Designing a minibinder against PcaC

A lone tyrosine stands out in this site on the bacterial protein PcaC, the only aromatic residue on a largely helical surface of charged, small polar and aliphatic side chains. The binder set against it is a helical miniprotein of 83 residues.

Target sequence: MNKDDIALKTSRTAKLYFNGVRDEDKPYNLWRTFDKDLAKEMSLYITGQFYSREKIPHTTRQLVTVAALTAISKPEELKLHIHAALNVGCSKEDIAEVIFQTSIYAGVPAANTALKVLKTVLEERNEQNEI

Starting binder sequence: QSFEEALAELRRRAEAAVERLRRQGNPDADEIEREFQRALDQVAEAHERGDDAALGHFRFKLNLIVDNDLSSAAILAIIRDLQ

The two are predicted to dock like this:
């Protein structure tokens, strides 16, 4: 994949996933404060070469991501990816169901944390719509 | 950093990117400049509507464009996708 293709896929997929997400919730902006070239290379790699892949739908891809982040109990990263799952068209019911099933493998405390993150995301998106 | 300071910084970075393209003889530099200005005006308009995420989206796209030796077609596609 040439530089044009990677840059285009990174740009389009980042917009698809992270439209409306606050800057402080994006790891890219945190990394950029320490090394802007590395932050760019990481976004080209993660978003441009992995998230942009369409072998499975973006809905499936983000539900898999939600399950993984729930299982390792990383609530800050999970918050970002619940936004992405909703942006690509997953319902809140789909996301909750994935968290429920993940509890079988990761335990109830990890699922409790994930459900709190889901609740927070839903509250934030509702506030953004109340104008 | 205030929104106005951040926007001004992005305008300066966009202007520097266009100037670099002109020095390189890029025949599309004027079109790219117009698209940057339009996108930045849209960021300012989004801010007036309470949408501050548009600034970060533009910054991300600008960072993809600068120092990456992209074709004019790719640069324009990235800028226009902000809309």
């Amino acid at each position: 994949m040439n530089k044009d293709d990677i840059a285009l896929k990174t740009s389009r997929t980042a917009k698809l996933y992270f439209n409306g997400v606050r800057d402080e919730d994006k790891p890219y902006n945190l990394w950029r404060t320490f090394d802007k070239d590395l932050a760019k290379e990481m976004s080209l790699y993660i978003t441009g070469q992995f998230y942009s892949r369409e072998k499975i739908p973006h809905t499936t891809r983000q539900l898999v991501t939600v399950a993984a982040l729930t299982a390792i109990s990383k609530p800050e990263e999970l918050k970002l990816h619940i936004h992405a799952a909703l942006n690509v068209g997953c319902s809140k019911e789909d996301i909750a169901e994935v968290i429920f099933q993940t509890s079988i493998y990761a335990g109830v405390p990890a699922a409790n944390t994930a459900l709190k993150v889901l609740k927070t995301v839903l509250e934030e998106r509702n506030e953004q719509n109340e104008i | 950093q205030s929104f106005e300071e951040a926007l001004a910084e992005l305008r300066r970075r966009a202007e520097a990117a266009v100037e670099r393209l002109r020095r390189q003889g890029n025949p599309d530099a004027d079109e790219i400049e117009r698209e940057f200005q339009r996108a930045l005006d849209q960021v300012a308009e989004a801010h007036e509507r309470g949408d501050d995420a548009a600034l970060g989206h533009f910054r991300f796209k600008l960072n993809l464009i600068v120092d990456n030796d992209l074709s004019s077609a790719a640069i324009l596609a990235i800028i226009r996708d902000l809309q």

All structures and binding outcomes described here come from computation, and none has been measured.

The tyrosine is target Tyr28, and at the start it meets Phe60 and Asn63 of the binder's third helix. The binder's next loop and fourth helix lie along the target's N-terminal stretch, from Lys3 to Lys15. Each trial makes a substitution in the template, meaning the best design so far, and is judged against it.

Problem: What does p.Ala14Val, a larger, branched side chain in the binder's first helix, do to the design?

Solution: Predicted binding stays about the same. Neither alanine nor valine keeps contact with the target. The salt bridge from binder Arg59 to target Asp23 drops out of this model without an evident cost. The starting design remains the template.

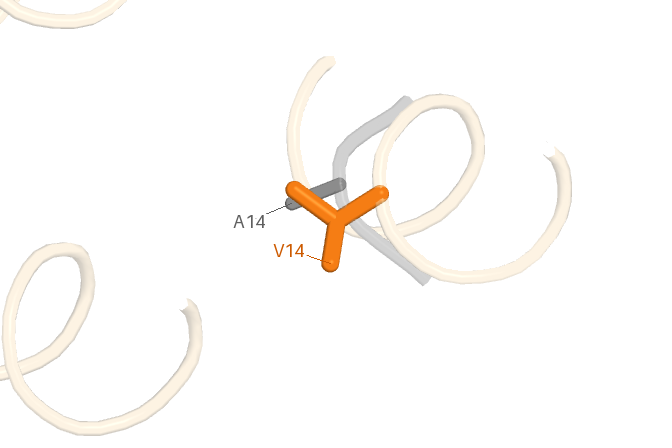
Binder substitution p.Ala14Val, with the old side chain gray and the new one orange; target residues, blue in close-ups, are too distant to be drawn here. Throughout, dashed lines are the polar contacts of just the one model drawn; the text follows the consensus of the predictions, so the two can differ.

Problem: In the binder's third helix, p.Lys61Ala cuts a long, positive side chain down to a methyl group. How does the interface respond?

Solution: The modelled interface improves greatly. Lys61 only grazes target Ser11 and Lys15, and alanine retains a faint contact with Ser11. Elsewhere, binder His57 now rests against target Lys15, binder Ala77 against target Leu8, and binder Asp81 against target Arg12. Plausibly, removing a bulky positive group beside a target lysine lets the helices settle more snugly. This design becomes the template.

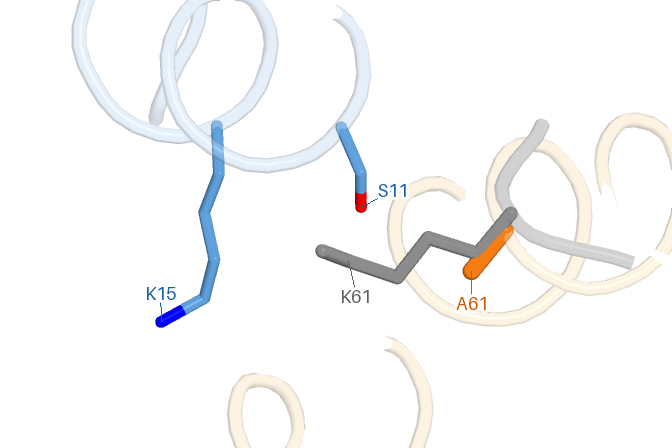
Binder substitution p.Lys61Ala, with target Ser11 and Lys15.

Problem: What follows when p.Ala6Arg adds a positive charge to the binder's first helix?

Solution: Expected affinity hardly moves. Position 6 has no lasting contact with the target as either residue. Binder Asp67 comes to lie against target Lys36, but to no clear benefit, and the template is unchanged.

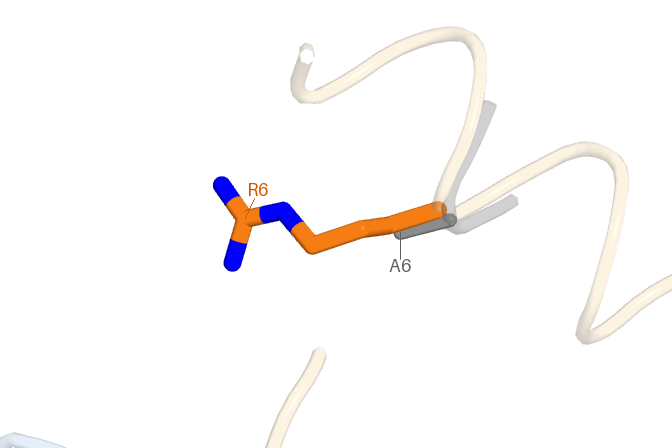
Binder substitution p.Ala6Arg, with no target residue near enough to draw.

Problem: With p.Phe60Tyr, an aromatic ring in the binder's third helix acquires a hydroxyl group. What is the effect?

Solution: The variant is a poorer predicted binder. Phenylalanine nestles among target Thr10, Ala14, Tyr28 and Ser43. Tyrosine keeps these neighbours and adds a hydrogen bond to Ser43, so the contacts alone do not explain the loss. The pocket may fit phenylalanine closely, and a new hydrogen bond need not repay the cost of accommodating a hydroxyl and stripping away its water. Phe60 stays.

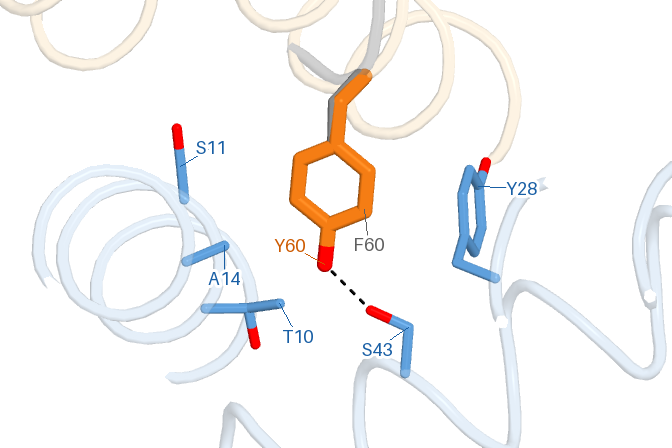
Binder substitution p.Phe60Tyr, with target Thr10, Ser11, Ala14, Tyr28 and Ser43.

Problem: In a binder loop, p.Asp28Glu lengthens an acidic side chain by one carbon. Does it matter?

Solution: The modelled interface is about as good as before. The charge is conserved and neither residue engages the target steadily, so the template keeps its aspartate.

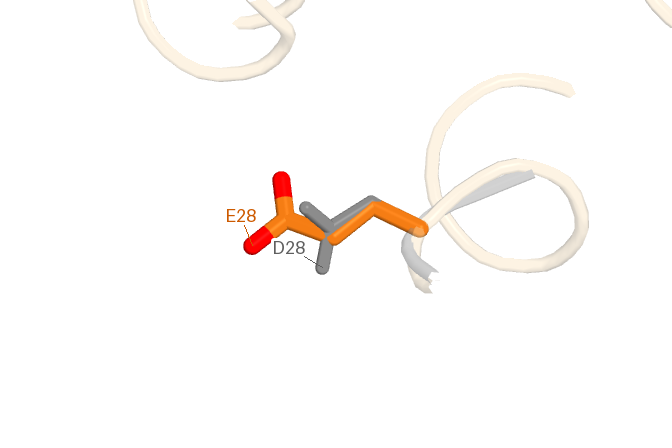
Binder substitution p.Asp28Glu, with no target residue within drawing range.

Problem: How does the design fare when p.Asp51Asn removes a negative charge from the loop before the binder's third helix?

Solution: There is no appreciable change in predicted binding. Acid and amide alike lack a stable target contact. A backbone hydrogen bond appears between binder Asp81 and target Lys15 without evident gain, and the substitution is not carried forward.

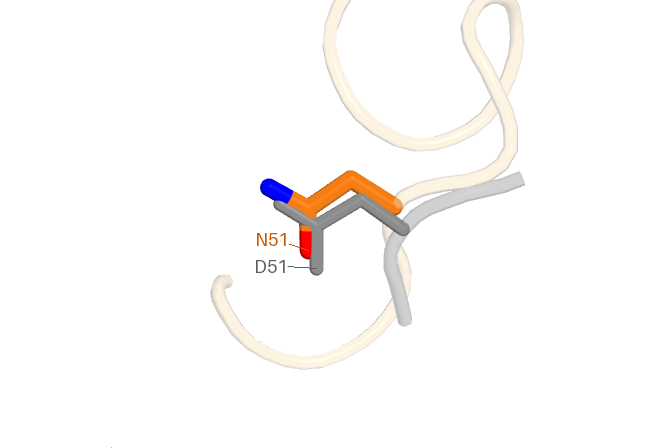
Binder substitution p.Asp51Asn, with no target residue close enough to show.

Problem: The loop before the binder's fourth helix receives a negative charge through p.Ser71Asp. What happens?

Solution: This substitution is expected to reduce affinity. Serine holds target Asp4 through both a backbone and a side-chain hydrogen bond. Aspartate keeps the backbone bond and touches Asp4, but gives up the side-chain bond and brings like charges together. The lost bond is a likely cause, perhaps compounded by repulsion. A new contact from binder Leu70 to Asp4 does not compensate, and Ser71 is retained.

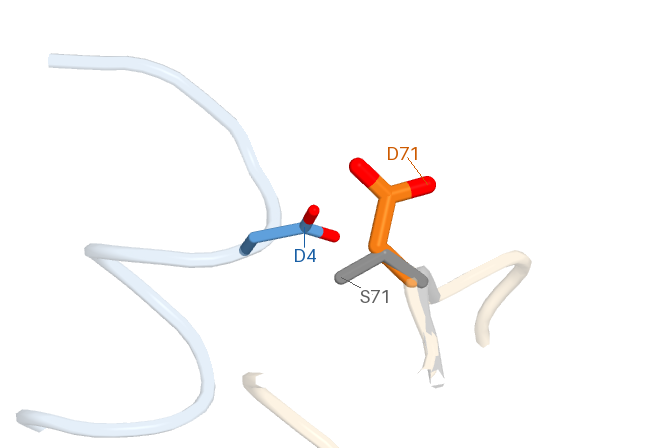
Binder substitution p.Ser71Asp, with target Asp4.

Problem: What comes of p.Arg59Met, which leaves a long side chain in the binder's third helix but makes it neutral?

Solution: The modelled interface deteriorates. Arginine forms a salt bridge with target Asp23, whereas methionine finds no steady partner. Binder Asn63 also loses its hydrogen bond to target Tyr28. New contacts from binder Leu64 to target Ala7 and Leu44, and a backbone hydrogen bond from binder Asp81 to target Lys15, do not make up the difference. Since the same bridge vanishes harmlessly with p.Ala14Val, its loss may be only part of the explanation. The template keeps Arg59.

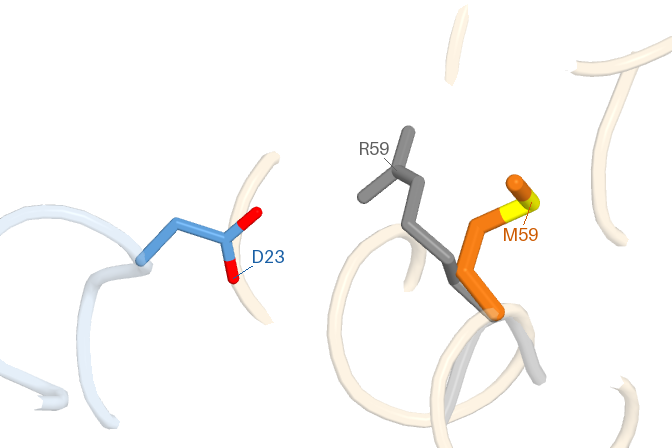
Binder substitution p.Arg59Met, with target Asp23.

Problem: In the loop before the binder's fourth helix, p.Leu70Val exchanges one hydrophobic residue for a shorter one. How do they compare?

Solution: Valine makes the poorer predicted binder. Leucine lies against target Lys3 and Ala7, while valine meets Asp4 instead, and binder Asn63 loses a hydrogen bond to target Arg32. Leucine's length probably lets it reach the alanine methyl and the hydrocarbon stem of the lysine, which suit it better than an acid would. Leu70 remains.

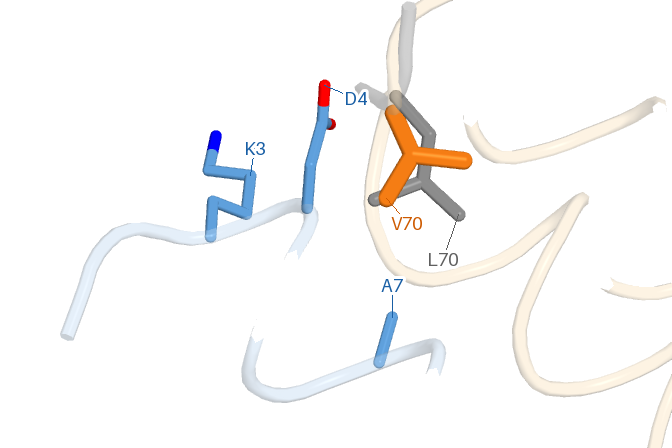
Binder substitution p.Leu70Val, with target Lys3, Asp4 and Ala7.

Problem: What if p.Leu64Asn puts a polar side chain of similar size in place of a leucine in the binder's third helix?

Solution: Predicted affinity falls sharply. Leucine sits against target Thr10 and Ser11, and asparagine trades that packing for a hydrogen bond to the backbone of target Ala7. Threonine and serine offer carbon surface as well as hydroxyls, and this patch appears to favor a nonpolar cover over an amide that is costly to bury. The substitution is discarded.

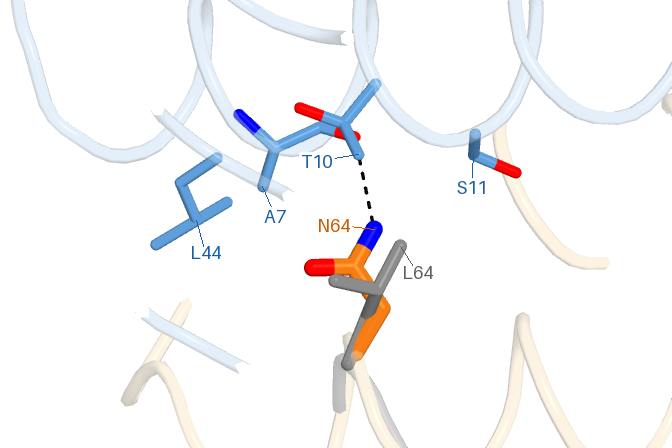
Binder substitution p.Leu64Asn, with target Ala7, Thr10, Ser11 and Leu44.

Problem: Back at binder loop position 71, p.Ser71Arg supplies a positive charge. What is the result?

Solution: The modelled interface deteriorates. Arginine touches target Asp4 and preserves the backbone hydrogen bond, but forms no salt bridge and loses serine's side-chain bond. Added contacts from binder His57 to target Asn19 and from binder Leu70 to target Asp4 do not rescue it. With both charges faring worse here, the small, well-placed hydroxyl seems to be what counts. Ser71 stays.

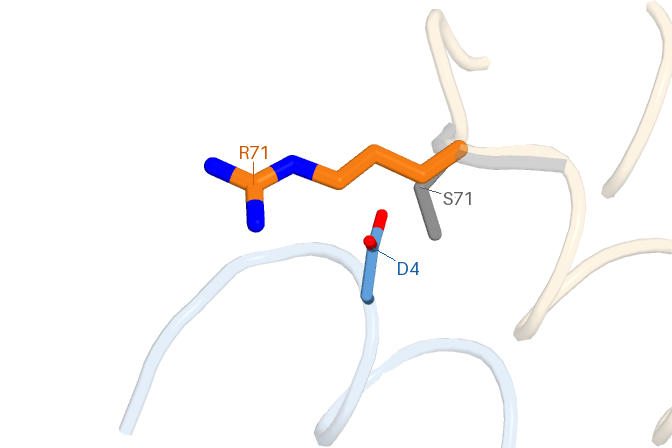
Binder substitution p.Ser71Arg, with target Asp4.

Problem: How does p.Asn63Arg, replacing a short amide in the binder's third helix with a long cation, affect the design?

Solution: The two are comparable predicted binders. Asparagine hydrogen-bonds to target Tyr28 and Arg32. Arginine instead leans on both and hydrogen-bonds to target Asn29. It brings its own charge near Arg32, while binder Arg13 is no longer close to that residue. Gains and losses may cancel, and the template keeps Asn63.

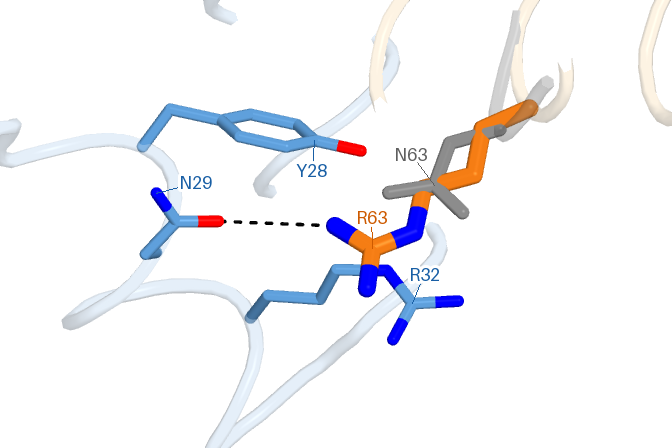
Binder substitution p.Asn63Arg, with target Tyr28, Asn29 and Arg32.

Problem: With p.Phe60Ile, position 60 in the binder's third helix stays hydrophobic but becomes aliphatic. What should we expect?

Solution: This is a far poorer predicted binder. Phenylalanine spans target Thr10, Ala14, Tyr28 and Ser43, but the isoleucine variant cannot be placed reliably on the target, so its contacts are unknown. Taken with the tyrosine result, this suggests a pocket suited to the size and flat shape of an unsubstituted ring. Phe60 is retained.

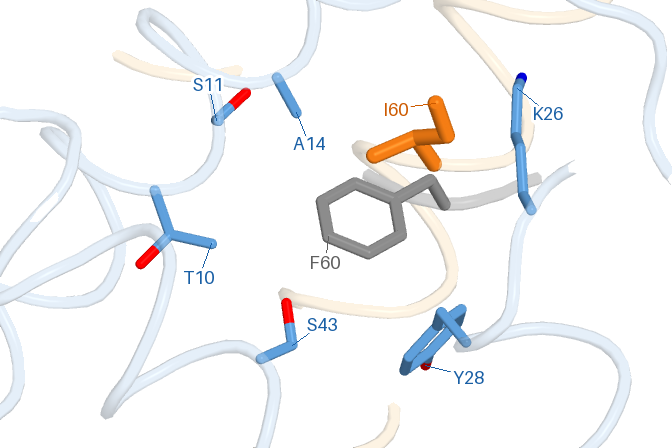
Binder substitution p.Phe60Ile, with target Thr10, Ser11, Ala14, Lys26, Tyr28 and Ser43.

Problem: In the binder's fourth helix, p.Asp81Tyr swaps a small acid for a large aromatic residue. Where does that leave the design?

Solution: The substitution is expected to reduce affinity severely. In the template, Asp81 lies against target Arg12 and forms a salt bridge with it. With tyrosine, no trustworthy bound arrangement emerges. Lost charge pairing, added bulk or both could be responsible, and Asp81 stays.

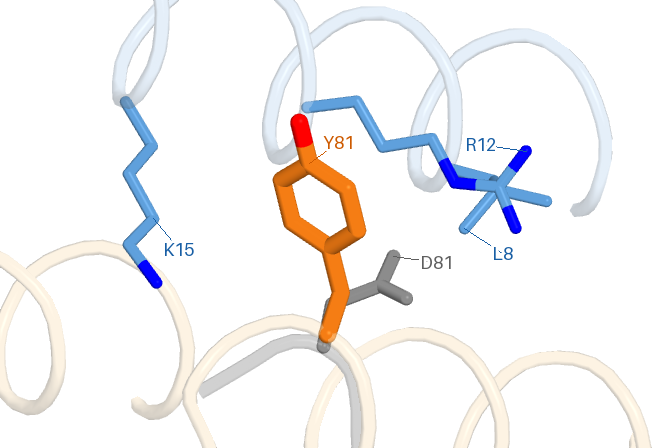
Binder substitution p.Asp81Tyr, with target Leu8, Arg12 and Lys15.

Problem: What does one extra carbon in the binder's second helix, from p.Val43Ile, do?

Solution: It gives a far better predicted binder. Neither valine nor isoleucine has a steady target contact, so direct contacts do not explain the gain. Elsewhere, binder Ala53 forms a backbone-to-backbone hydrogen bond with target Gly20, and binder His57 settles against target Ser11 and hydrogen-bonds to its backbone. Binder Asn63 loses its bond to target Arg32. Isoleucine may adjust the packing between the binder's helices and so change how the third is presented. This design becomes the template.

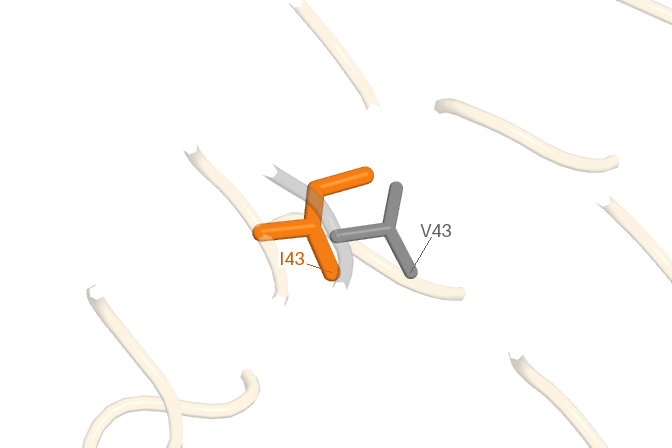
Binder substitution p.Val43Ile, with no target residue near enough to draw.

Problem: On this template, how does p.Ala6Arg in the binder's first helix behave?

Solution: Once again, predicted binding is essentially level. Position 6 still makes no persistent target contact. This time the contact between binder Asp67 and target Lys36 is lost, which suggests it carries little weight either way. Ala6 remains.

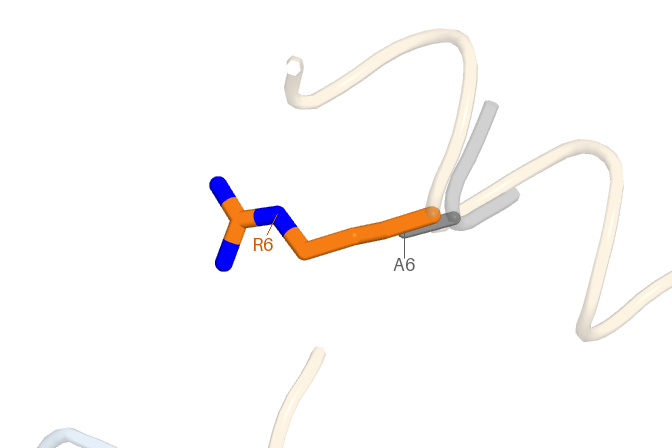
Binder substitution p.Ala6Arg, with no target residue within drawing range.

Problem: What happens when p.Leu10Ala shrinks a hydrophobic side chain in the binder's first helix?

Solution: The modelled interface holds about steady. Neither residue stays in touch with the target, and binder Asp67 again parts from target Lys36 at no clear cost. The template keeps Leu10.

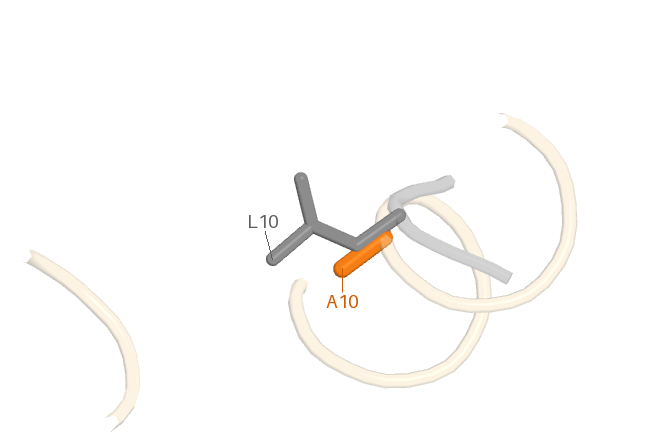
Binder substitution p.Leu10Ala, with no target residue close enough to show.

The best design overall carries p.Val43Ile + p.Lys61Ala. It is a far better predicted binder than the starting design, and its interface is modelled with confidence.

Final binder sequence: QSFEEALAELRRRAEAAVERLRRQGNPDADEIEREFQRALDQIAEAHERGDDAALGHFRFALNLIVDNDLSSAAILAIIRDLQ

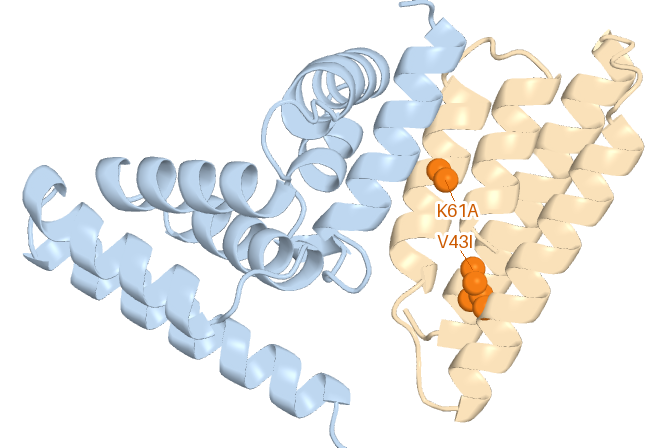
The whole final complex, with the target pale blue, the binder pale orange and the side chains from p.Val43Ile + p.Lys61Ala as orange spheres.

Against this target, the predictions favor a nonpolar centre with closely matched shapes. That means phenylalanine at binder position 60 beside target Tyr28, leucine at 64 over target Thr10 and Ser11, and leucine at 70 reaching target Lys3 and Ala7. Around it they favor specific polar partners: binder Ser71 for target Asp4, binder Arg59 for target Asp23, and binder Asp81 for target Arg12. Binder His57, Asp67 and Ile78 also line the modelled interface, though no trial varies them, and position 63 accepts either asparagine or arginine.

The predictions also prefer alanine to lysine at binder position 61, near target Lys15, and isoleucine to valine at 43, away from the target, while the other substitutions outside the interface make little difference. They argue against enlarging or removing the ring at 60, making 64 polar, shortening 70, putting either charge at 71, or replacing the charged residues at 59 and 81 with largely nonpolar ones. At the centre of this site, a new hydrogen bond appears to be a poor trade for a nonpolar side chain that already fits.